Designing a minibinder for a lipoyl-binding domain-containing protein from Betaproteobacteria

Target sequence: MNNDKLLLTKDHIWIKPLEGNHIQVGVSDYAQDLLGDIVFIELKENEQISSGDPFGVIESVKTASDLVSPCDLKITRINSELLDNLTDVNDRPYESWICEVEALSSYETMSIDEYEKLVG

Starting binder: QYLYRENTLVFFVDKNGRVLNVLATVYRDEEYDEYIIEANDGTTYVVDAEDVEEEDGVIFVYLR

Predicted complex (target, then binder):
């Protein structure tokens, strides 16, 4: 569990930096616990999404929640293996990247330690 | 100074764990041992090279 490079947003999205302006994104452990068993993820492919707008929707047996964009972004790759095994989102959220995106604007995040203070 | 990297995220980490993810063009100035980070919004950051770490192609700037 090497989470020292993981960054998180107030909307419970984790971000793992890649080279350049590319990042991997997923949902935090706090978010998956609140949602419950994940049954569906819908993603807005092939469009540019503005900061604060949803880039997708994540649904559990209990509820649905927007996946809120931390920045202007465009989805570049979807983790199809995860979409075929959504229990990984619940079991190993920080290993379960949902998509890779191209970040098109600057944005603010926090370390996992700071995030845990916020949600704890 | 010379162009080091363009169209890249630079991660400014403060001592409290807040991180500003800046989309920028980065120049290296070896004369003053600095990086010059020109954000796409027009803001320029000049940082000492000693405060910059690069891991796996990702640039971090640690603020004091």
């Amino acid at each position: 569990m090497n989470n020292d490079k993981l960054l998180l947003t107030k909307d419970h999205i984790w971000i793992k930096p890649l080279e350049g302006n590319h990042i991997q994104v997923g949902v935090s452990d706090y978010a998956q616990d609140l949602l419950g068993d994940i049954v569906f993820i819908e993603l807005k492919e092939n469009e540019q999404i503005s900061s604060g707008d949803p880039f997708g929707v994540i649904e559990s047996v209990k509820t649905a929640s927007d996946l809120v964009s931390p920045c202007d972004l465009k989805i570049t790759r979807i983790n199809s293996e995860l979409l075929d095994n959504l229990t990984d989102v619940n079991d190993r959220p920080y290993e379960s990247w949902i998509c890779e995106v191209e970040a098109l604007s600057s944005y603010e995040t926090m370390s996992i330690d700071e995030y845990e203070k916020l949600v704890g | 100074q010379y162009l080091y990297r363009e169209n890249t995220l630079v991660f400014f980490v403060d001592k409290n764990g807040r991180v500003l993810n800046v989309l920028a063009t980065v120049y290296r100035d070896e004369e003053y041992d600095e990086y010059i980070i020109e954000a796409n919004d027009g803001t320029t950051y000049v940082v000492d090279a000693e405060d910059v770490e690069e891991e796996d192609g990702v640039i971090f700037v640690y603020l004091r």

All structures and binding outcomes here are predicted by computation, and none has been measured.

Round 1. The starting binder is the first reference. The model cannot place it reliably on the target, so its V19, in strand 3, has no known partners. Can I order V19L without worrying about losing binding? No, predicted binding drops. The variant also remains unplaced, leaving no contacts to explain why.

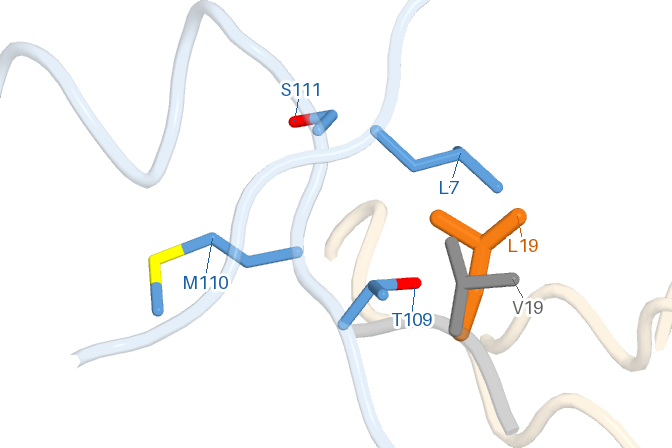
V19L near target L7, T109 and M110, with the old side chain gray, the new one orange and target residues blue. Here and below, any dashes link polar atoms that lie close in one sampled model; the text counts only contacts that most of the models share.

Round 2. Binder R18 and N21, also in strand 3, have no established contacts. Where does R18T+N21W land relative to the reference? Below it in predicted binding. The pair removes a charge and adds a bulky ring, but with the placement still uncertain, neither can be singled out.

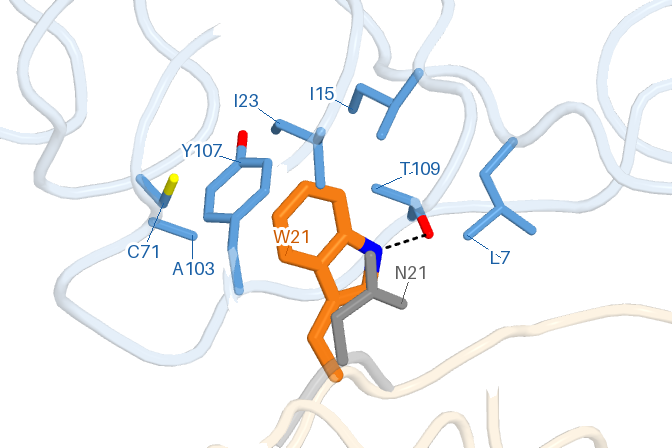
N21W near target L7, Y107 and T109.

Round 3. Binder L9 lies in strand 2, its partners undetermined. Is L9A worth synthesizing for tighter binding? No, it is predicted to bind worse. No dependable complex emerges, though losing most of a hydrophobic side chain may matter.

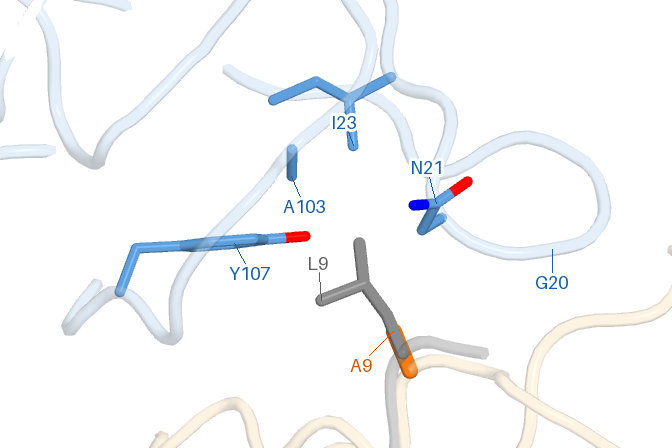
L9A near target N21, A103 and Y107.

Round 4. Binder F11, in the same strand, has no assigned contacts either. Is F11T favourable or unfavourable for binding? Neither; the prediction is about neutral, and the reference stays. Comparing two uncertain complexes says little about the ring's value.

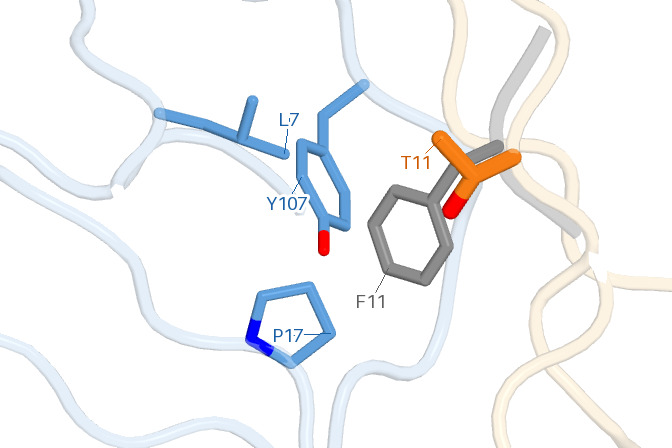
F11T near target L7, P17 and Y107.

Round 5. Binder L20, in strand 3, also lacks known partners. Does L20S cost us anything? Yes, some predicted binding is lost. Serine is smaller and more polar, but there is no trustworthy interface to show why that matters.

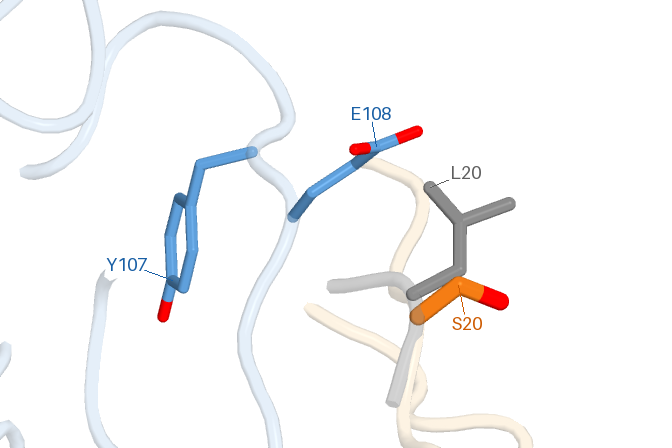
L20S near target Y107 and E108.

Round 6. Binder R18 and the loop residue N40 have no defined contacts. Can I order R18K+N40E without risking binding? Yes, predicted binding improves greatly, and this variant becomes the reference. The binder now settles onto the target. K18 rests against target E108 and forms a salt bridge with it, while E40 touches target S105 and hydrogen-bonds to the backbone of S106. Either replacement, or both, could be responsible.

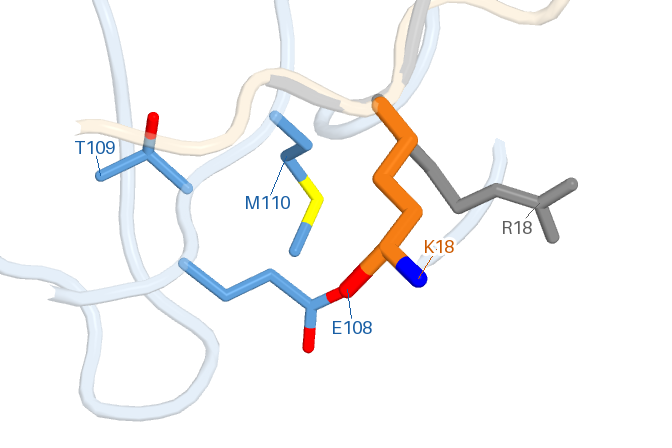
R18K near target E108, T109 and M110.

Round 7. Binder T8, in strand 2, lies against target G20 and hydrogen-bonds to its backbone. Where does T8K land against the reference? Far below it in predicted binding. The model can no longer place the binder. A long, flexible lysine probably cannot reproduce threonine's close-range hydrogen bond.

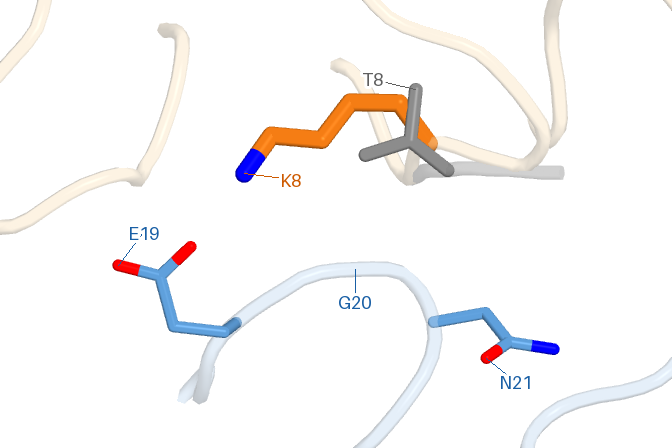
T8K near target E19, G20 and N21.

Round 8. Binder F11 now rests on target L7 and P17. Is F11D worth making for tighter binding? No, it is expected to bind worse. Aspartate only grazes those residues. Binder V19 gains contact with target T109 but loses a hydrogen bond to it, and binder N21 loses one to target Y107. A short, charged side chain probably suits this nonpolar patch poorly.

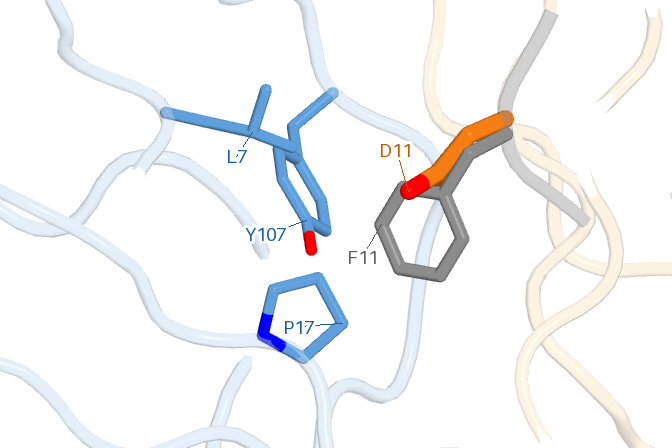
F11D near target L7 and P17.

Round 9. Binder L9 pairs its backbone with target G20 and nestles against target N21, A103 and Y107. Is L9I favourable or unfavourable? Strongly unfavourable in the prediction, with no reliable placement left. Isoleucine is as hydrophobic as leucine but branches nearer the backbone. Together with L9A, this suggests that both reach and shape matter.

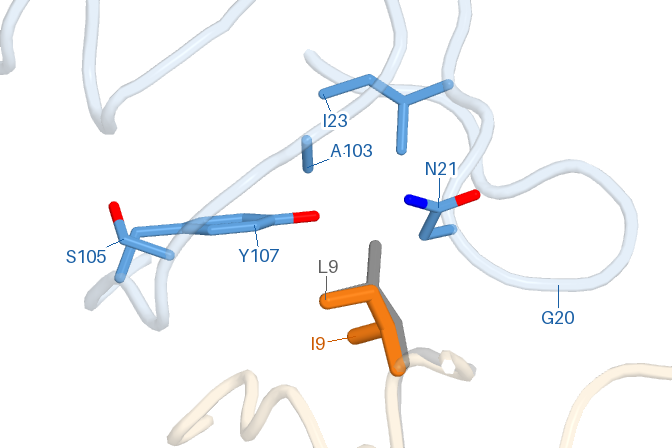
L9I near target N21, A103 and Y107.

Round 10. Binder L20 only brushes target Y107. Does L20Q cost us anything? Yes, a great deal of predicted binding, and the complex becomes uncertain. So light a contact does not explain the loss. Since serine also fared worse, leucine may help hold the binder's strand in shape.

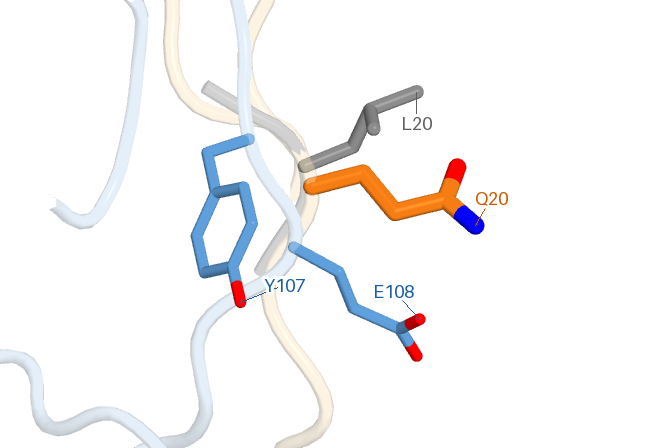
L20Q near target Y107 and E108.

Round 11. Binder N7, in a loop, skims target G20, N21 and E102, while binder K18 forms a salt bridge with target E108. Can I safely order N7H+K18F? No, predicted binding falls sharply, and the binder has no dependable position. Phenylalanine cannot form that salt bridge, but the histidine may share the blame.

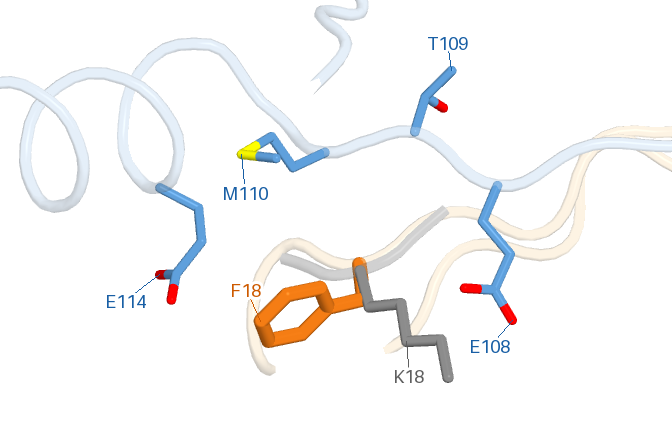
K18F near target E108, T109 and M110.

Round 12. Binder V19 contacts target L7 and M110 and pairs its backbone with T109. Binder N21 lies against target Y107, pairs with its backbone, and hydrogen-bonds to Y107 and T109. Where does V19R+N21Y land? Far below the reference in predicted binding, with no settled complex. Larger side chains may crowd the paired strands, though the two effects cannot be separated.

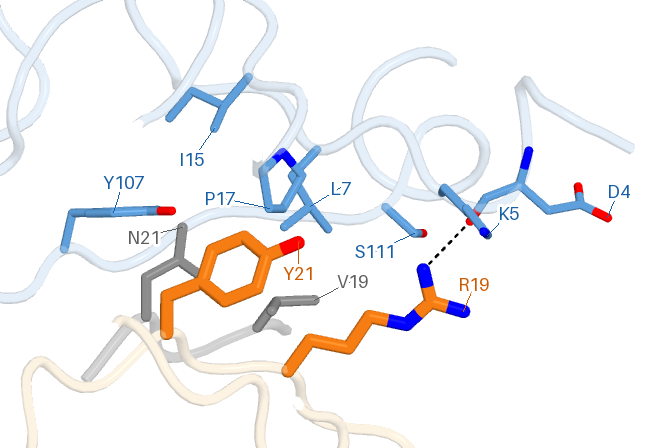
V19R+N21Y near target L7, P17 and Y107.

Round 13. Binder F60, in strand 7, leans on target K5. Is F60L worth synthesizing? No, it is predicted to bind much worse, and its placement becomes unreliable. A flat ring may cover lysine's hydrocarbon stem, or support the binder's own fold, better than leucine does.

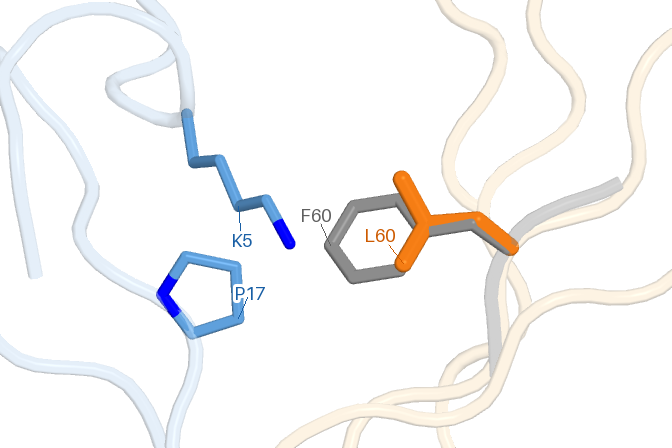
F60L near target K5 and P17.

Round 14. Binder F11 sits against target L7 and P17. Is F11H favourable or unfavourable? Favourable in the prediction, and it joins the reference. Histidine keeps the P17 contact but leaves L7. Binder N21 trades a hydrogen bond to target Y107 for one to that residue's backbone, and binder V19 loses one to target T109. Unlike aspartate, histidine offers a ring to lay against proline, though its advantage over phenylalanine is unclear.

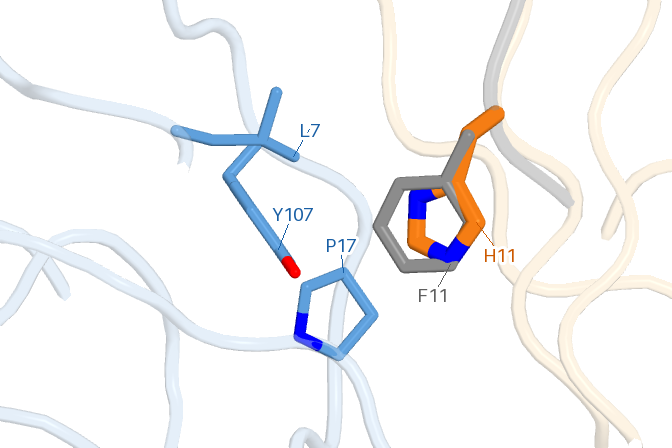
F11H near target L7, P17 and Y107.

Round 15. Binder V22, in strand 3, makes glancing contact with target S106. Does V22T cost us anything? Yes, predicted binding weakens. Threonine touches S106 just as lightly, while binder D56 loses a salt bridge to target K5. The local contacts do not explain the drop, but added polarity may unsettle the strand.

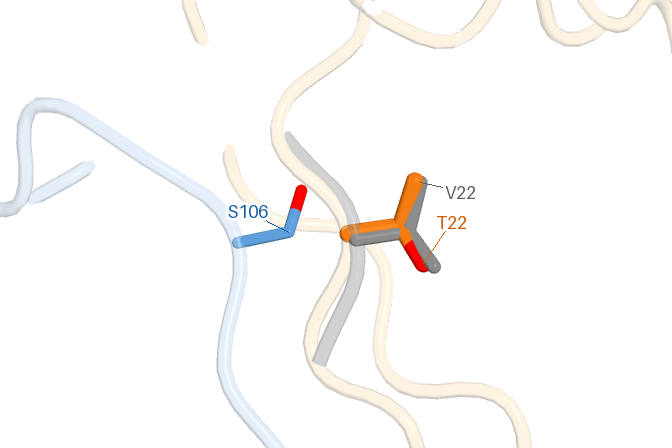
V22T near target S106.

Round 16. Binder E55, in strand 6, meets target K5 in a salt bridge. Can I order E55Q without losing binding? Yes, predicted binding holds about steady, and the reference keeps E55. Glutamine hardly reaches K5, and binder D56 loses its bridge to K5 too. These charge pairs seem to add little, perhaps because water competes for them.

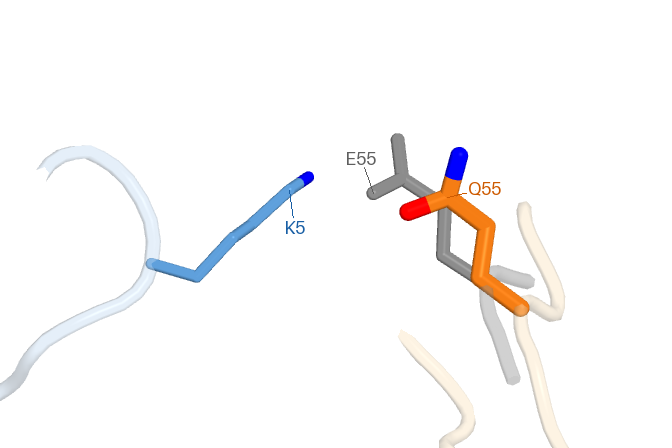
E55Q near target K5.

Round 17. Binder L23, in strand 3, lies against target L104 and S105, and its backbone hydrogen-bonds to S106. Binder E55 pairs with target K5. Where does L23K+E55Y land? Far below the reference in predicted binding, with no credible placement. Since the charge at 55 looked dispensable, suspicion falls on putting lysine beside a target leucine, though tyrosine's bulk could also hurt.

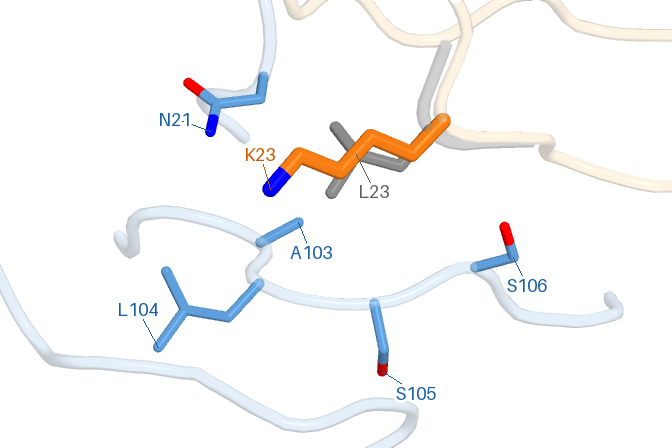
L23K near target L104, S105 and S106.

Round 18. Binder N21 rests on target Y107, pairs with its backbone, and makes further hydrogen bonds to that backbone and to target T109. Is N21S worth synthesizing? Yes, it is predicted to bind better and becomes the reference. Serine keeps the backbone pairing and Y107 contact but drops the other bonds, and binder E40 loses its hydrogen bonds to target S106. Lost bonds do not explain a gain. A smaller side chain may let the strands fit more comfortably, consistent with the poorer tryptophan and tyrosine variants.

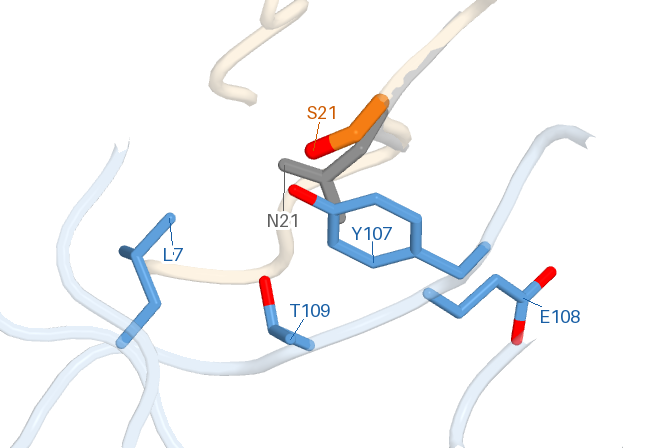
N21S near target L7, Y107 and T109.

The best design overall carries F11H+R18K+N40E+N21S. It has a confidently modelled interface and is predicted to bind far better than the start.

Final binder: QYLYRENTLVHFVDKNGKVLSVLATVYRDEEYDEYIIEAEDGTTYVVDAEDVEEEDGVIFVYLR

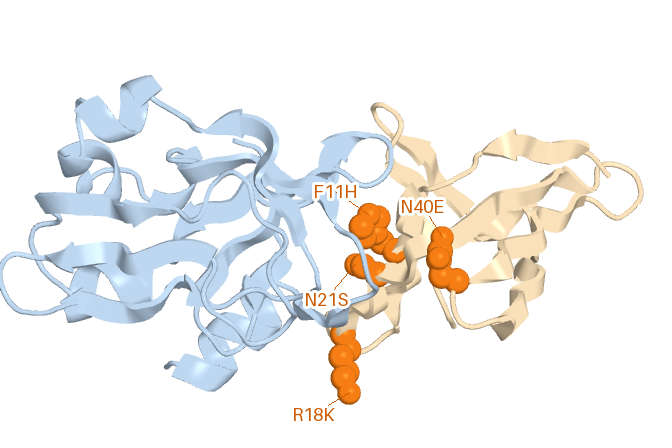
The final complex, with the target pale blue, the binder pale orange and side chains that differ from the start as orange spheres.

The predictions favor a binder that pairs its backbone with the target's. Binder G17, V19 and S21 pair with target S111, T109 and Y107, and binder L9 pairs with target G20. Around this frame, they favor compact side chains at binder 19 and 21, threonine at 8 against target G20, and leucine at 9 against target A103 and Y107. Binder H11 and V58 cover target P17, binder L23 meets target L104, and binder F60 supplies a ring against target K5.

The predictions also favor keeping binder K18 and E40, which arrived together with the large gain, although neither stands out in the final interface. Binder L20 and V22 are best left hydrophobic despite their light contacts, while the charge at 55 appears optional. Avoid bulk along the paired strands, lysine at 8, aspartate at 11, and even conservative-looking replacements at 9 and 60.